Client: How does a binder grip an exposed strand edge flanked by both greasy and charged side chains? My target is a response regulator transcription factor from Vibrio.

Target sequence: MKQSQRLPSPQKTILLIGNNNVTLNHLLQSMTAGDFIKIVLVENMPPTQSQWCAADVVVAEEPLIQDLGYWLLLKSIPVLVLCHSTQSSVRVAYLDAGATDCLSIPFNKEELLARIRVLLRIHSPCLMELIEGNLLLNLVNQQVFLDKQLVPITMMEFYLLHYLLTHSDRVCHRKELLRQVWGIRRNITTRTVDTHINQLRKKLDLKQVYCVRGVGYRYQPCSD

Starting minibinder: SLLKELAKLFEKRGKKLPRPFPKELEKIIKKIEKEAKKNPDEKIKIIQELAREIKKEFKKHPLVLEIEASKQDDKLTIVLDIDIDDEEFVFPFQ

This is the structural model for those sequences.
Amino acid sequence: MKQSQRLPSPQKTILLIGNNNVTLNHLLQSMTAGDFIKIVLVENMPPTQSQWCAADVVVAEEPLIQDLGYWLLLKSIPVLVLCHSTQSSVRVAYLDAGATDCLSIPFNKEELLARIRVLLRIHSPCLMELIEGNLLLNLVNQQVFLDKQLVPITMMEFYLLHYLLTHSDRVCHRKELLRQVWGIRRNITTRTVDTHINQLRKKLDLKQVYCVRGVGYRYQPCSD
Amino acid sequence: SLLKELAKLFEKRGKKLPRPFPKELEKIIKKIEKEAKKNPDEKIKIIQELAREIKKEFKKHPLVLEIEASKQDDKLTIVLDIDIDDEEFVFPFQ
């Protein structure tokens, strides 16, 4: 008996650069059951490095060629360029600069969404489990097992744990953890991060999560 | 009409989001949240209109709109986070 169930994708982050109201509207309207998406729309300013690096797909309306080259050197991410020109030379220039695909404005809604889905499949294959020492994280249903025993944790505790395990190469600042795990929220302080770390340590006996005073937290993987 | 009230509030403030967040904007947001509870399928339209009006009012300002959306069992949960000129505002729509 092999896996026949199509598992829902993990949360996808789509970065929209420029005047992308139509793309935003189409993405929201196209959501189906099991979809988890984060859409970041940036206008009249460049994206931050954090916003770029966290994206699974970028949709950019008429980016400058040099900007596109700069960002792709930072991290190679699938980019769909939306452009008003129908000239093939313009599309070739964007593709040569590293865009994954180009689509002329005006465009068909279903074609736009199909092209975005293609890029999402290429960049982010479905991961089902993450294993770290005696921890097993089920990424589909957001469950954590310690020594093969299910440990009840909250959704936010799961996201925090997953972030720490996937960024174990460095110290994660408290403000970074707050932004990346809880998103941009005004009523939550970095003390929320400390509280959730304490709960994770208690629930999972996590000795490998180290506090760097005044900075944040780091997960140190088990060597072997 | 709720979007008209939001646009009027932003216009009163001279196209710049004020500090602190004004009570009139809080009233508009509460109305939007109440309408979304009455008509859950209208949440997307409300967010689209809010985003359009914010972008219209702050056309040349640095703007980040962050939308986290989850659809489970036909329930749509949306958190809208707006950053205008480095002032951050979060609107949960449940």

Consultant: The binder's first strand pairs with that edge through backbone hydrogen bonds, while its third helix lies against a target helix. Every structure and binding outcome here is computed rather than measured.

Client: In the first trial, does L76N gain or lose affinity?

Consultant: It loses predicted affinity. Leu76, on the binder's second strand, rests against target Met31. Asparagine gives no reliable pose, perhaps because a polar amide suits methionine poorly.

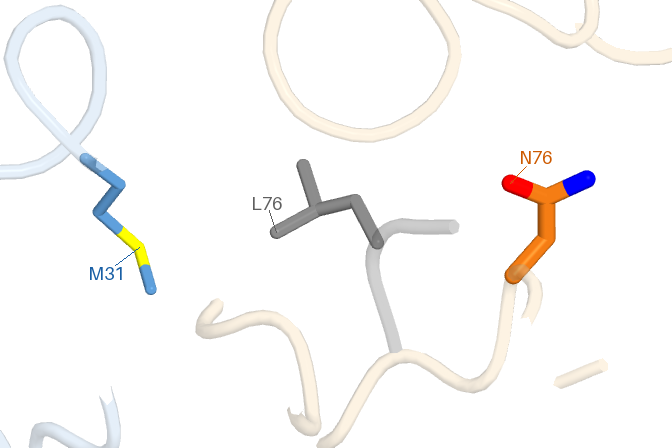
L76N overlaid on the earlier pose near target Met31, with the old side chain gray, the new one orange and target residues blue. Only one of the repeated predictions is pictured each time, with dashes for its possible hydrogen bonds; the text goes by what most predictions agree on, which may be fewer bonds.

Client: With F58K+K60L, would the complex be more or less stable?

Consultant: Less stable, as modelled. Binder Phe58, in the third helix, has no steady contact, and loop residue Lys60 only brushes target Asn44. The variant cannot be placed confidently, and neither change can be blamed alone.

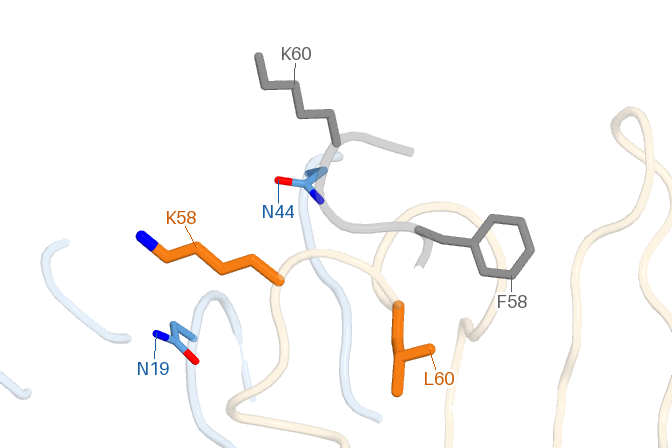
F58K+K60L overlaid on the earlier pose, near target Asn19 and Asn44.

Client: What verdict would you give Q72K?

Consultant: Neutral; predicted binding is flat. Neither side chain at this first-strand position steadily touches the target. The starting sequence remains the working design.

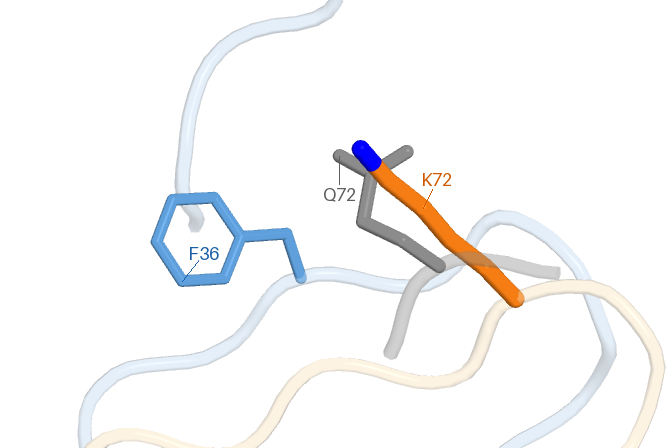
Q72K, shown with target Phe36.

Client: Should we expect L63N+L65Y to improve the binder?

Consultant: No, expect a decline. Binder Leu63 and Leu65 pair their backbones with target Glu43 and Leu41, and Leu65 also leans on Leu41. The variant's pose is uncertain; either change might disturb the pairing.

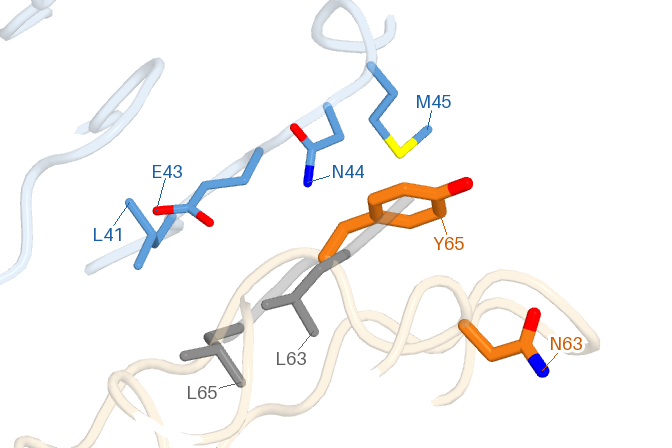
L63N+L65Y overlaid on the earlier pose, near target Leu41, Glu43, Asn44 and Met45.

Client: Is S70L going to bind worse?

Consultant: No, it is predicted to bind better. Binder Ser70, in the first strand, already meets target Phe36. Leucine keeps that contact and probably offers the ring more nonpolar surface. S70L joins the working design.

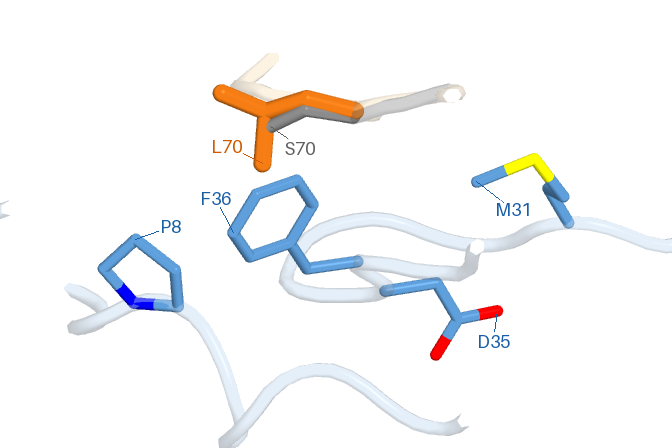
S70L, shown with target Met31, Asp35 and Phe36.

Client: How does E66K affect recognition of the target?

Consultant: Predicted recognition suffers badly. Binder Glu66, on the pairing strand, forms a salt bridge with target Lys38 and touches Val40. Lysine yields no trustworthy pose, plausibly because attraction becomes repulsion.

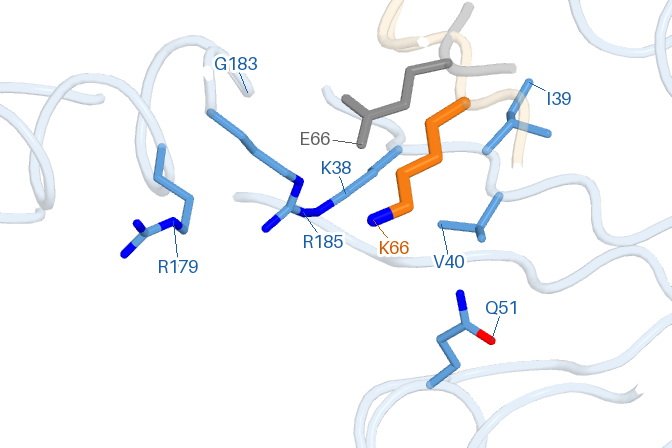
E66K, shown with target Lys38 and Val40.

Client: Does L65R+A69Y gain or lose affinity?

Consultant: It loses a great deal of predicted affinity. Both binder positions pair with the target's backbone, with Leu65 against target Leu41 and Ala69 against target Met31. No dependable pose emerges. Added charge or bulk could be responsible, but this trial cannot separate them.

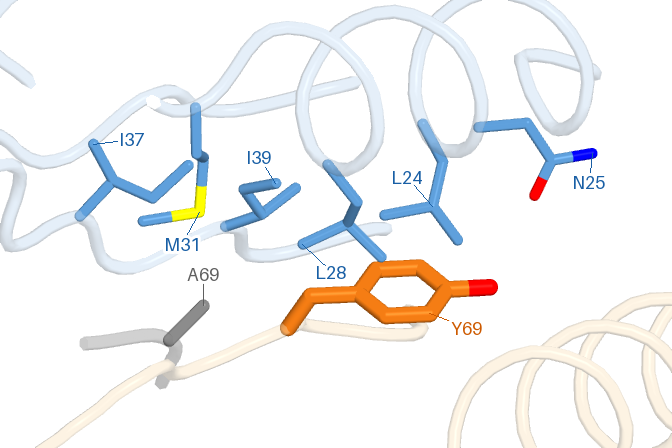
A69Y overlaid on the earlier pose, near target Leu28, Met31 and Ile37.

Client: Would A51V make the complex more or less stable?

Consultant: More stable, by prediction. Ala51, in the binder's third helix, grazes target Asn21; valine also reaches target Leu24. It may fill a small gap, though such light contacts explain little. The working design takes A51V.

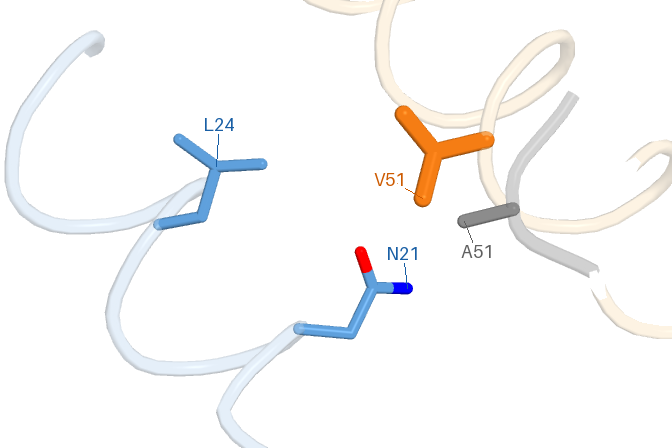
A51V, shown with target Asn21 and Leu24.

Client: What is your verdict on Q48V+D86G?

Consultant: Strongly favourable; predicted binding rises sharply. Gln48, in the binder's third helix, lies against target Asn25. Valine keeps that contact, adds target Leu24 and makes a backbone hydrogen bond to target Asn21. In a binder loop, Gly86 gives up aspartate's faint contact with target Arg185.

Elsewhere, binder Phe58 and Lys59 gain backbone hydrogen bonds to target Asn44, and binder Leu63 settles against target Glu43. The helix may sit better, but neither change can take sole credit. Both are carried forward.

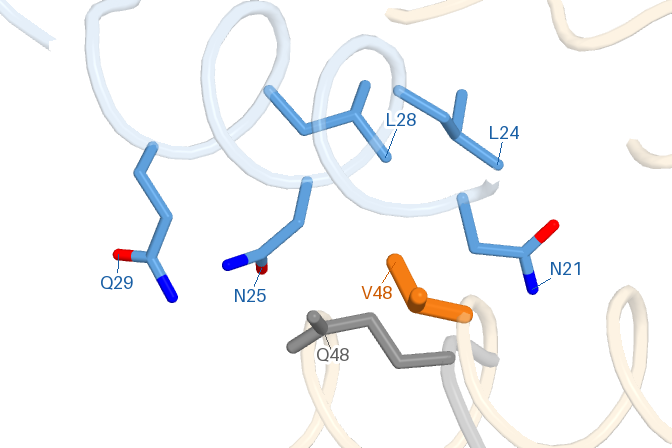
Q48V, shown with target Asn21, Leu24 and Asn25.

Client: If we introduced K8R, should the binder improve?

Consultant: No, expect no meaningful change. Neither lysine nor arginine engages the target from the binder's first helix, so Lys8 stays.

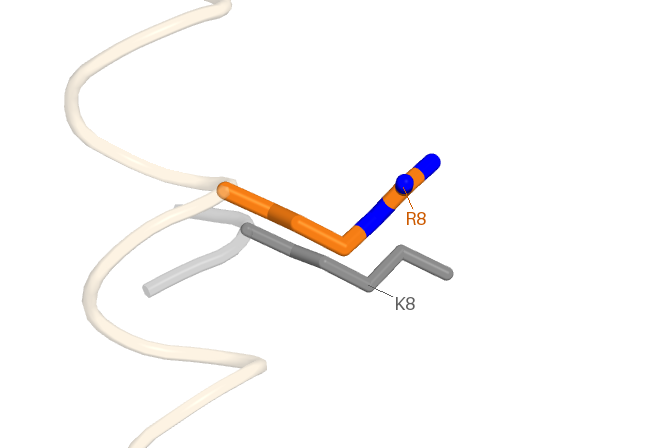
K8R, with the old binder overlaid on the new pose and no target residue close enough to draw.

Client: Will L70P bind worse?

Consultant: Yes, far worse in the prediction. Proline only skims target Phe36, where leucine sat snugly. The pose shifts: despite some new contacts, binder Lys71 stops resting on target Met31 and Thr32, and binder Phe58 loses its bond to target Asn44. Proline's constrained backbone probably distorts the strand.

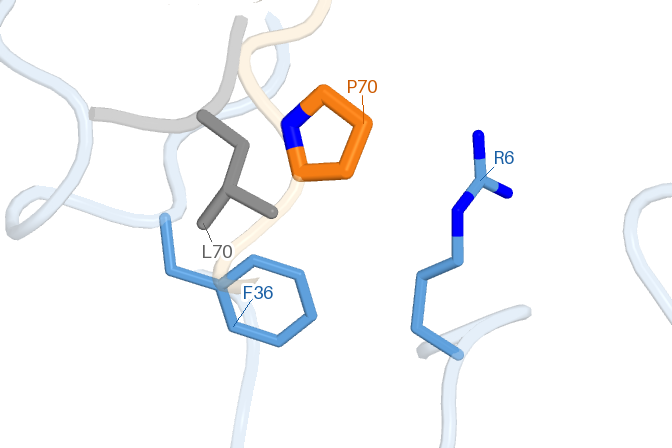
L70P near target Arg6 and Phe36, with the old binder overlaid on the new pose.

Client: Could you help me understand how I44V affects recognition?

Consultant: Modelled recognition looks essentially the same. Both side chains reach target Leu28 and Gln29 from the third helix, and binder Ile67 picks up a contact with Leu28. The extra carbon seems dispensable, but the working design keeps Ile44.

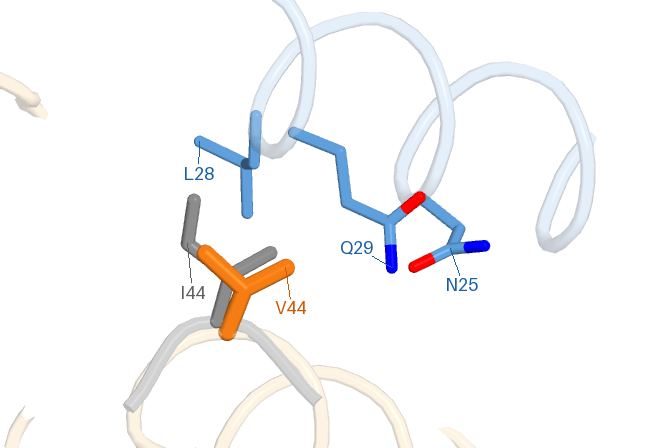
I44V near target Leu28 and Gln29, with the old binder overlaid on the new pose.

Client: Tell me whether L76K gains or loses affinity.

Consultant: It loses predicted affinity. Leucine's packing against target Met31 gives way to glancing contacts with Met31, Thr32 and Gly34. The binder shifts and gains contacts through Ile44 and Ile67, but its Ala69 unpairs from target Ile37 and its Leu70 leaves target Phe36. Together with L76N, this suggests the position needs a nonpolar side chain.

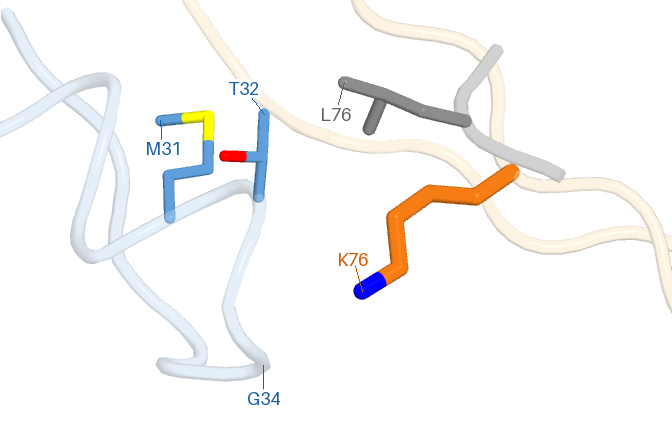
L76K near target Met31, Thr32 and Gly34, with the old binder overlaid on the new pose.

Client: If K55E went in, would the complex be more or less stable?

Consultant: Less stable, as computed. Lys55, in the binder's third helix, forms a salt bridge with target Glu43 and a hydrogen bond with target Asn21. Glutamate loses both and puts like charges together, which probably explains the decline. Binder Phe58 also loses its bond to target Asn44, although binder Lys71 gains one to target Met31's backbone.

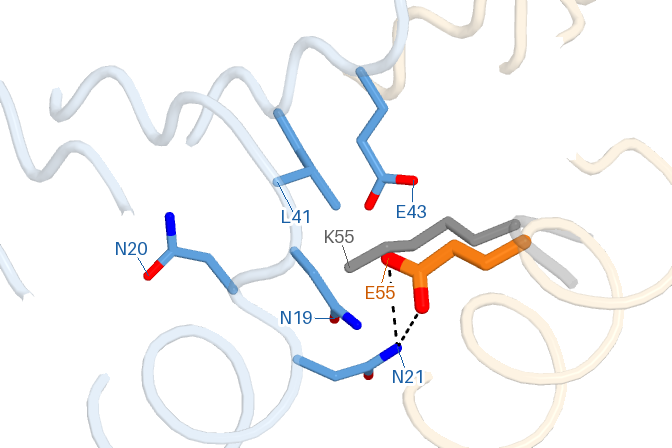
K55E, shown with target Asn21 and Glu43.

Client: What verdict does I67Y get?

Consultant: Very unfavourable; predicted binding falls steeply. Binder Ile67 pairs with target Ile39's backbone and touches target Leu24. Tyrosine keeps both and also presses on Ile39, yet binder Val51, Phe58 and Leu63 lose contacts with target Leu24, Asn44 and Glu43, respectively. The ring may wedge the surfaces apart.

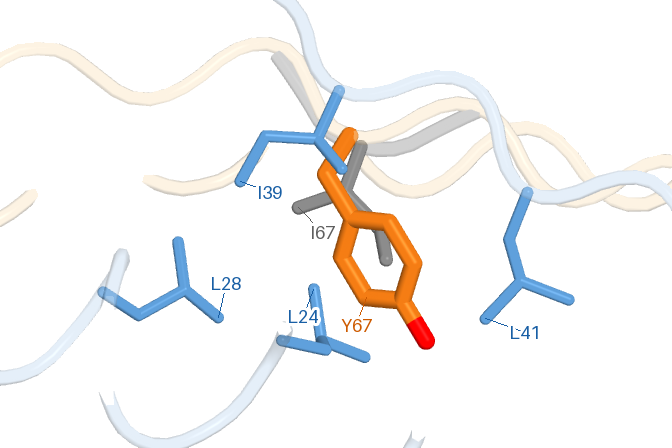
I67Y, shown with target Leu24, Leu28, Ile39 and Leu41.

Client: Should we expect improvement from I67Q?

Consultant: No, expect a large decline. Isoleucine meets target Leu24 and Ile39, whereas glutamine leaves the pose unresolved. Taken with tyrosine, that suggests this position needs something both compact and nonpolar.

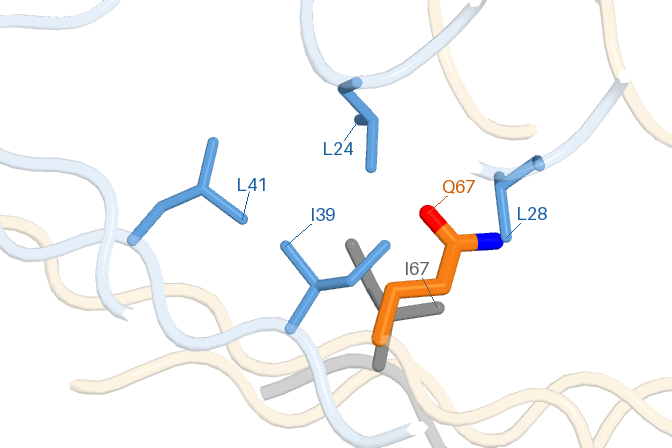
I67Q overlaid on the earlier pose, near target Leu24, Leu28, Ile39 and Leu41.

Client: Which design comes out best overall?

Consultant: The one carrying Q48V+A51V+S70L+D86G, which is predicted to bind far better than the start.

Its sequence: SLLKELAKLFEKRGKKLPRPFPKELEKIIKKIEKEAKKNPDEKIKIIVELVREIKKEFKKHPLVLEIEALKQDDKLTIVLDIDIDGEEFVFPFQ

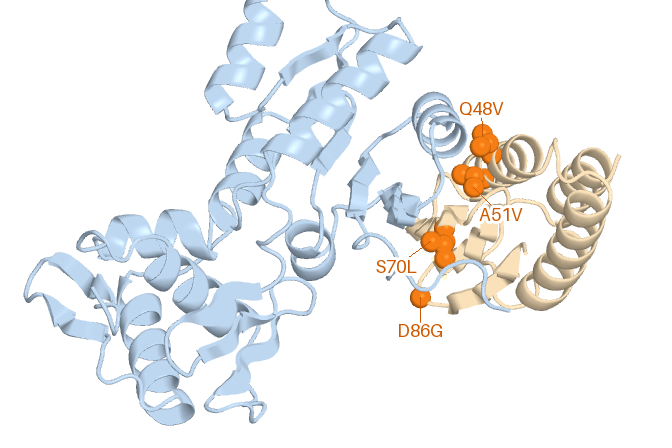
The final complex, with the target pale blue, the binder pale orange and side chains that differ from the start as orange spheres.

Client: So what does this target want from a binder?

Consultant: The predictions favour a regular strand, binder Leu63 to Lys71, paired with the target's edge. Around it they favour aliphatic binder side chains: Ile67 against target Leu24, Leu70 against target Phe36 and Leu76 against target Met31. In the binder's helix, Val51 and Val48 also meet Leu24, though Val48 is only assessed alongside Gly86, and position 44 accepts isoleucine or valine.

They also favour complementary charges, with binder Lys55 facing target Glu43 and binder Glu66 facing target Lys38. In the binder, they argue against reversing either charge, proline at 70, polar residues at 76, and a bulky ring or polar amide at 67.